Designing a minibinder against Immunity protein 10

How do you grip a surface that is part grease and part charge? This site on Immunity protein 10, from the Telluria group, is a set of strands where alanine, glycine and isoleucine sit beside polar side chains, bordered by loops rich in acids and amides. A binder has to cover the nonpolar part while finding partners for the polar groups it takes out of water. Every structure and outcome here is computed, and none is measured.

Target sequence: MKNIFTFRAASIAAQEADDSYIVGFADSRSQPQEYIILQRSVYPDGEPDEDEPDTYFLEINDQATSGYGGIQSATLSQDSFTLVLADDNEYSDGLTAVTVRFDAAQLPADLKQYLGQIFHGTDCTFTAS

Starting binder, 63 residues: MRKLLKSQVKRLLFLLNFGRDGYKDFSEETRERIKKRALDILEEGKDDEEFEKSKEEIKKAIA

Backbone model:
Amino acid sequence: MKNIFTFRAASIAAQEADDSYIVGFADSRSQPQEYIILQRSVYPDGEPDEDEPDTYFLEINDQATSGYGGIQSATLSQDSFTLVLADDNEYSDGLTAVTVRFDAAQLPADLKQYLGQIFHGTDCTFTAS
Amino acid sequence: MRKLLKSQVKRLLFLLNFGRDGYKDFSEETRERIKKRALDILEEGKDDEEFEKSKEEIKKAIA
Repeated sequence: MKNIFTFRAASIAAQEADDSYIVGFADSRSQPQEYIILQRSVYPDGEPDEDEPDTYFLEINDQATSGYGGIQSATLSQDSFTLVLADDNEYSDGLTAVTVRFDAAQLPADLKQYLGQIFHGTDCTFTAS
Repeated sequence: MRKLLKSQVKRLLFLLNFGRDGYKDFSEETRERIKKRALDILEEGKDDEEFEKSKEEIKKAIA
């Protein structure tokens, strides 16, 4: 049976730093217990290629449940964000998808752009509506 | 600073921004998890000369 992890985000944040894009969805600002973080480094600037893969990083709920790659598709709508995980992902036993729900009014204006940058050039198909 | 260490620092600081006043707005359980994560990063970067600014930022954030 497929496992789908679903939670409702009370906080959504997106930022661009000097060397990365970061997006996060969390169930609480003060006590995040259910969350995802997506990150993409934008400056693989002459560092040896073994330092960090040129792809996105995903964390689910816990630093120990994290890694690079492993998402088949990502879909953003006005009130949800869904990750369909690759069949051979190593995030959690039996996990096939993560679904985040939220109020459309909470969606940051820049979120679509930042997610596009995170998934750009990777095997993950990103769709936004 | 190595890209992996930089990425770890960015995620830590991002998590801290969910709180209104950062670290102090978190529950005690959440603070302990974040503190352990921060200490692991500080240990990994202890000998990296370019890590000093990040080290101080992390220490201030969890003080």

The binder meets the site with its first two helices and the loop between them. Each variant makes one or more swaps in the parent, the best design so far, and is compared with it. Residues belong to the binder unless marked as the target's.

1. Problem: S7, on the first helix, hydrogen-bonds to target S41 and E52. Does S7→K reduce the predicted affinity? Solution: Yes, it reduces it, and the variant has no reliable binding mode. Lysine might seem a natural partner for a glutamate, but it is probably too long to replace serine's close-range bonds.

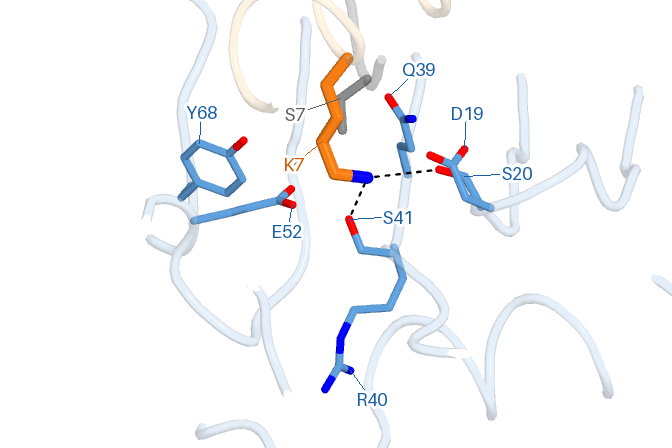
S7→K near target Q39, S41 and E52, with the old side chain gray, the new one orange and target residues blue. Dashes in these pictures mark polar contacts in a single prediction; the text counts only contacts that most of the models share.

2. Problem: On the first helix, L4 rests against target E52 and Y68, and L15 grazes target I37. Quick sanity check on L4→S with L15→M: predicted gain, loss, or wash? Solution: Gain, and this becomes the parent. S4 only brushes target D49 and E52, while M15 reaches lightly to target Y35 and I37. Serine may suit the acidic loop, or flexible methionine the nonpolar patch, but such faint contacts settle little.

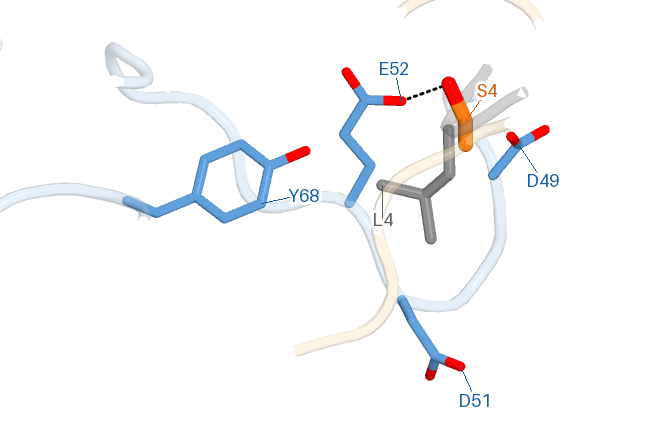
L4→S beside target D49, D51, E52 and Y68.

3. Problem: On the second helix, E29 hydrogen-bonds to target Q31, and R37 forms a salt bridge with target E59 and a hydrogen bond with target Q63. Up, down, or flat: predicted binding after E29→Q and R37→L? Solution: Far down, with no dependable placement on the target. Leucine can make neither of arginine's polar links, a plausible cost, though the lost charge at 29 may matter too.

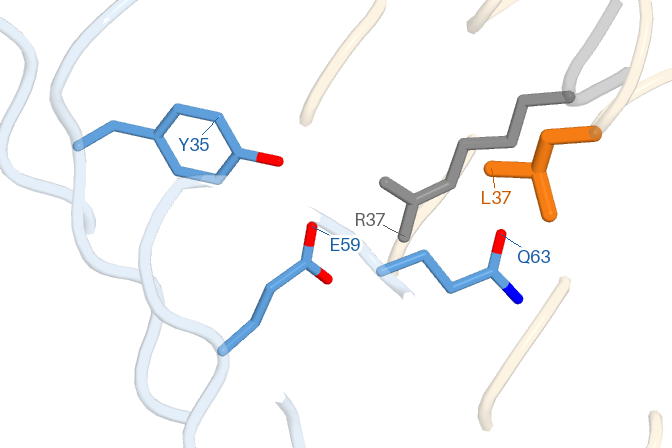
R37→L near target Y35, E59 and Q63.

4. Problem: F18, late in the first helix, lies on target G24, F25 and A26. Claim: the F18→Y variant and the parent are predicted to bind about equally. True or false? Solution: False; the variant is predicted to bind far worse, and its position is uncertain. The only addition is a hydroxyl, which suggests that this shallow, nonpolar stretch of strand suits a plain ring.

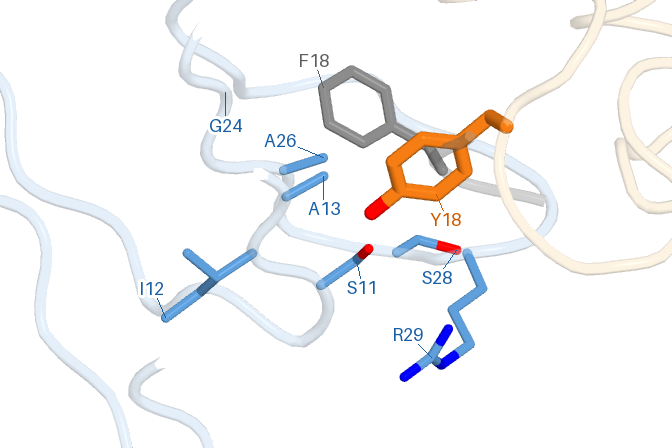
F18→Y, with the variant laid onto the earlier design's pose, near target S11, G24 and A26.

5. Problem: S4 skims target D49 and E52, and S7 hydrogen-bonds to target E52. In the loop, S27 touches target Q31 and bonds backbone to backbone with target S30. Would S4→L, S7→N and S27→D together be a predicted gain or loss? Solution: A gain, and all three carry forward. L4 returns to target E52 and Y68. N7 bonds to target S41 and E52 and leans on target Q39, while D27 adds a hydrogen bond to target Q31. Asparagine's amide, able to donate and accept, seems suited to its polar neighbors, but this variant alone cannot assign credit.

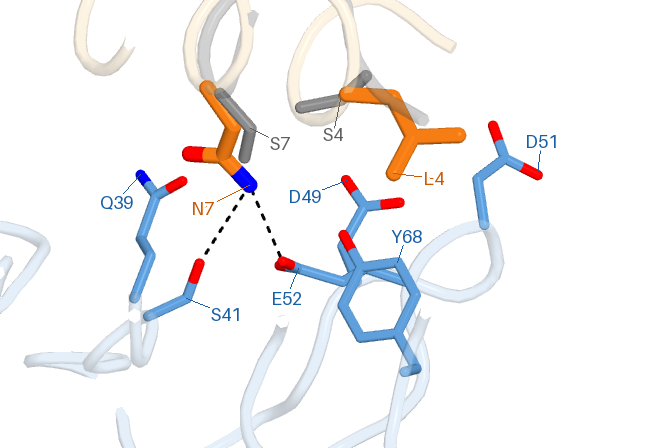
S7→N and S4→L among target Q39, S41, E52 and Y68.

6. Problem: L4 now sits against target E52 and Y68, and D27 bonds to target Q31 and the backbone of target S30. Do L4→S and D27→S reduce the predicted affinity? Solution: No, they raise it, giving a new parent. S4 hydrogen-bonds to target D51, S27 keeps the backbone link, and E29 recovers a bond to target Q31. This design differs from variant 2 only by N7, so the two successive gains point to asparagine as an improvement over serine there.

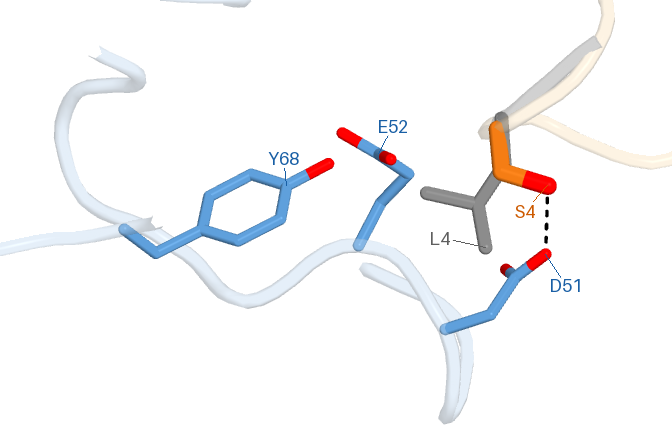
L4→S beside target D51, E52 and Y68.

7. Problem: F18 now covers target G24, F25, A26, P32, Y35 and I37. T30, on the second helix, touches target P32 and bonds to the backbone of target S30. Quick sanity check on F18→T with T30→W: predicted gain, loss, or wash? Solution: A large loss. W30 reaches target Q31, P32 and Y35, but T18 leaves the ring's patch for target A13 and R29, and F14 loses target I37. Threonine likely covers too little, though tryptophan's bulk could also be shifting the binder.

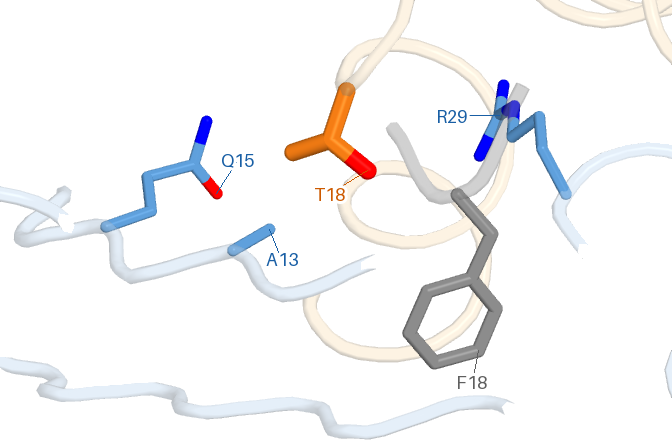
F18→T, with the old binder laid onto the new pose, near target A13, Q15 and R29.

8. Problem: F26, in the binder's loop, nestles against target R29, S30 and P32. Up, down, or flat: predicted binding after F26→Y? Solution: Sharply down. Y26 touches the same residues, so its own contacts do not explain the drop. Elsewhere, N17 loses its bond to target Q15 and F18 slips off target I37, hinting that the hydroxyl disturbs how the binder sits.

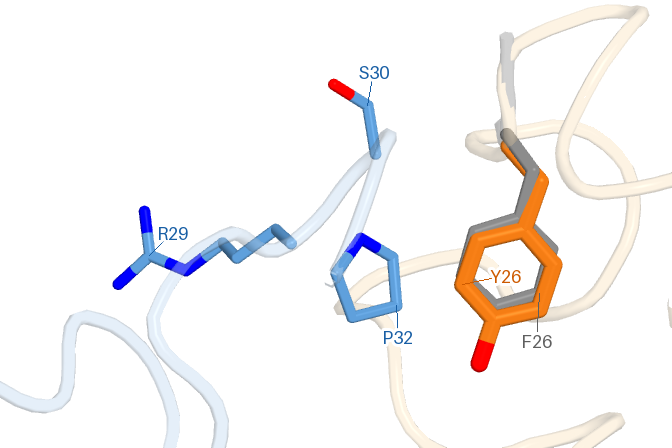
F26→Y against target R29, S30 and P32.

9. Problem: N7 hydrogen-bonds to target Q39, S41 and E52, and N17, on the same helix, to target Q15. Claim: the variant with N7→S and N17→Y is predicted to bind about as well as the parent. True or false? Solution: False; it is predicted to bind much worse, and no convincing complex emerges. Serine gives up the amide's reach, but earlier designs docked with S7, so the bulky ring at 17 is also a suspect.

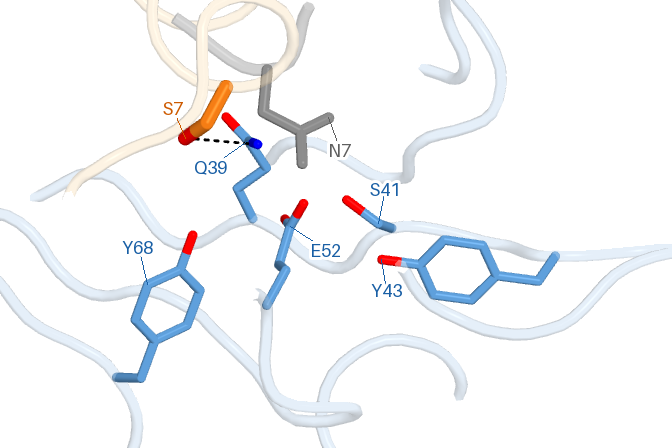
N7→S near target Q39, S41 and E52.

10. Problem: G19, at the start of the loop, makes only glancing contact with target R29. Would G19→S be a predicted gain or loss? Solution: A gain, and S19 joins the parent. It hardly touches target R29 either, so direct contact is no explanation. M15 settles against target Y35, while T30 loses its bond to target S30. Serine is less flexible than glycine and may steady the turn out of the helix.

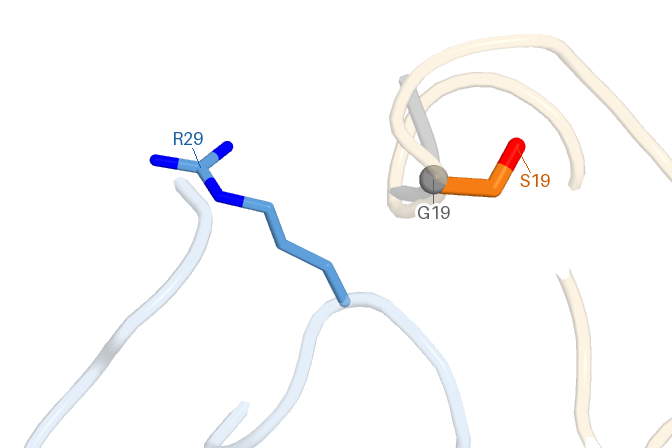
G19→S beside target R29.

11. Problem: K6, on the first helix, has no lasting contact with the target, while S27 touches target Q31 and pairs with the backbone of target S30. Do K6→P and S27→I reduce the predicted affinity? Solution: Yes, greatly, leaving no trustworthy binding mode. Proline lacks the backbone NH that a helix needs, and branched isoleucine may crowd the loop pairing. Either could be responsible.

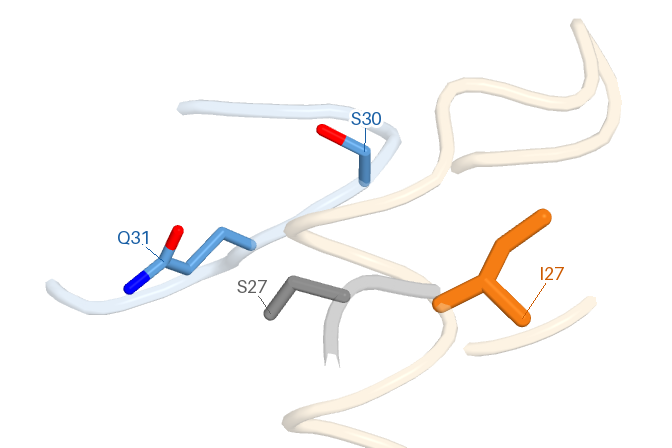
S27→I, with the variant laid onto the earlier design's pose, near target S30 and Q31.

12. Problem: K6 still has no steady partner, N17 bonds to target Q15, and R37 pairs with target E59 while resting on target Q63. Quick sanity check on K6→R, N17→D and R37→K: predicted gain, loss, or wash? Solution: A heavy loss, conservative as the swaps look. R6 grazes target Y43, D17 keeps its hydrogen bond, and K37 keeps the salt bridge but leaves target Q63. M15 also loses target I37, and F18 loses target P32. Arginine's broad tip may matter, or the new charge at 17 may be unwelcome.

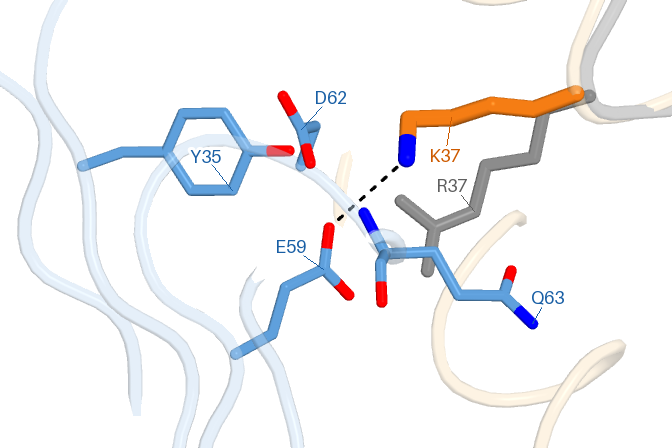
R37→K near target E59 and Q63.

13. Problem: Along the first helix, S4 bonds to target D51, and R11 bonds to target Q39 and lies against target F57. F14 spans target A13, Q15, I22, V23, G24 and I37. Up, down, or flat: predicted binding after S4→L, R11→A and F14→I? Solution: Well down. L4 finds target F57 and Y68, but A11 scarcely reaches the strands, I14 misses target V23 and G24, and N7's hydrogen bonds rearrange. Shrinking two central side chains probably leaves the helix poorly supported.

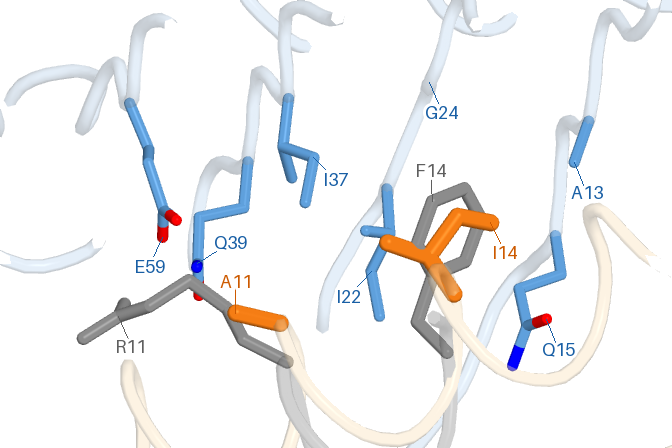
F14→I and R11→A over target I22, G24, I37 and Q39.

14. Problem: M1, at the binder's tip, makes no regular target contact, and F14 covers the strands around target I22 and G24. Claim: the variant with M1→Q and F14→L is predicted to bind about as well as the parent. True or false? Solution: False; it is predicted to bind worse. Q1 bonds to target D51, but S4 loses that bond. L14 keeps most of the ring's neighbors and misses target G24. Glycine leaves a hollow that a flat ring likely fills better, though Q1 may share the blame.

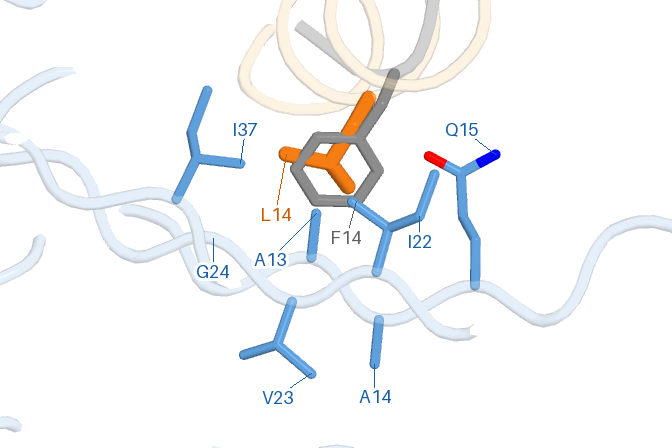
F14→L over target A13, I22, V23, G24 and I37.

15. Problem: N17 hydrogen-bonds to target Q15, and E29 to target Q31. Would N17→F with E29→Q be a predicted gain or loss? Solution: A large loss, with no credible docking. Phenylalanine's side chain cannot replace the hydrogen bond, and glutamine may be a weaker acceptor than glutamate. A ring at 17 and Q29 have each appeared in an earlier steep drop, but neither has been tried alone.

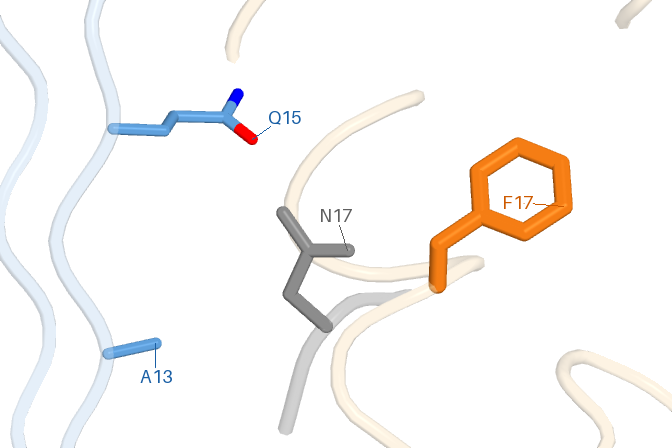
N17→F near target A13 and Q15.

16. Problem: K3, early in the first helix, lies against target E52. N7 bonds to target Q39, S41 and E52, and F14 sits over target G24 and its neighbors. Do K3→H, N7→T and F14→L reduce the predicted affinity? Solution: Yes, severely. H3 moves to target F57, T7 bonds only to target E52, and L14 misses target V23 and G24. R11 also loses target Q39. The drop exceeds that of variant 14, which shares L14, so the thinner polar network probably adds to the cost.

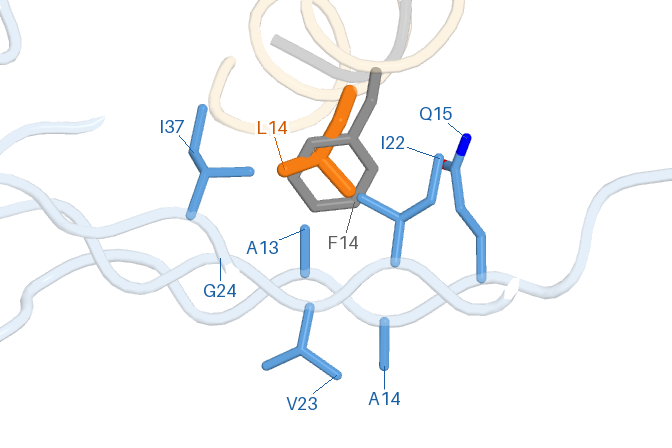
F14→L near target Q15, I22, G24 and I37.

17. Problem: K3 touches target E52, and F18 lies across target G24, F25, A26, P32, Y35 and I37. Quick sanity check on K3→E with F18→Y: predicted gain, loss, or wash? Solution: A steep loss. E3 shifts to target F57, perhaps repelled by the acidic loop. Y18 hydrogen-bonds to target S11, but of the old patch it keeps only target A26. Read alongside variant 4, this suggests that the hydroxyl's bonds are a poor trade for nonpolar packing.

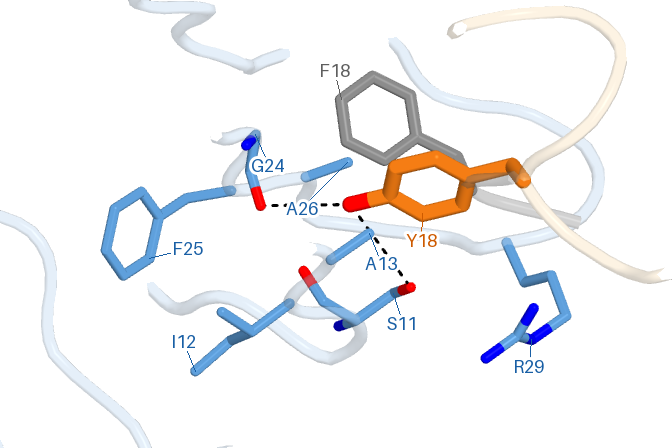
F18→Y near target S11, A13, A26 and R29.

18. Problem: Besides covering that patch, F18 bonds through its backbone to target S11. Up, down, or flat: predicted binding after F18→W? Solution: Far down. W18 rests only on target A26, while F14, M15 and N17 lose target I37, Y35 and Q15, respectively. The larger ring apparently cannot settle where phenylalanine does and unseats its neighbors.

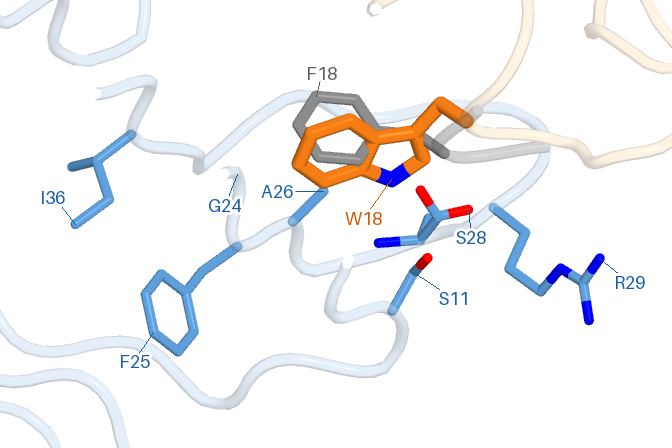
F18→W near target S11, G24, F25 and A26.

The best design overall is variant 10, which carries L4→S, S7→N, L15→M and G19→S. It is predicted to bind far better than the starting binder, and its interface is modelled with confidence.

Final sequence: MRKSLKNQVKRLLFMLNFSRDGYKDFSEETRERIKKRALDILEEGKDDEEFEKSKEEIKKAIA

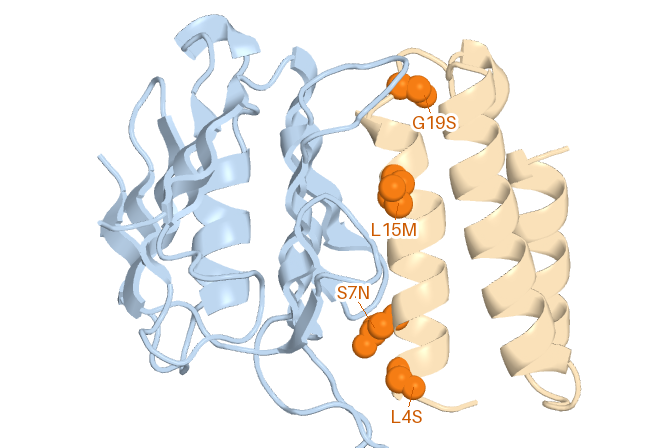
The whole final complex, with the target pale blue, the binder pale orange and side chains that differ from the start as orange spheres.

So what does this target want? The predictions favor a core of plain aromatic rings: F14 over target I22, G24 and I37, F18 over target G24 to A26, and F26 against target P32, with M15 alongside on target Y35 and I37. Position 18 looks especially selective, since tyrosine and tryptophan each lower predicted binding on their own, as does tyrosine at 26. The case for the ring at 14 rests on combined swaps.

Around that core, the predictions favor polar side chains of the right length. N7 links target Q39, S41 and E52, and serine beats glycine at 19, perhaps by shaping the loop. With less certainty, they support S4 at target D51, R11 across target Q39 and F57, N17 at target Q15, S27 in the backbone pairing with target S30, E29 at target Q31, and R37 at target E59 and Q63.

The predictions argue against lysine at 7 and against enlarging or hydroxylating the rings at 18 and 26. More tentatively, they discourage smaller side chains at 11, 14 and 18, rings at 17, an acid at 3 and proline within the first helix.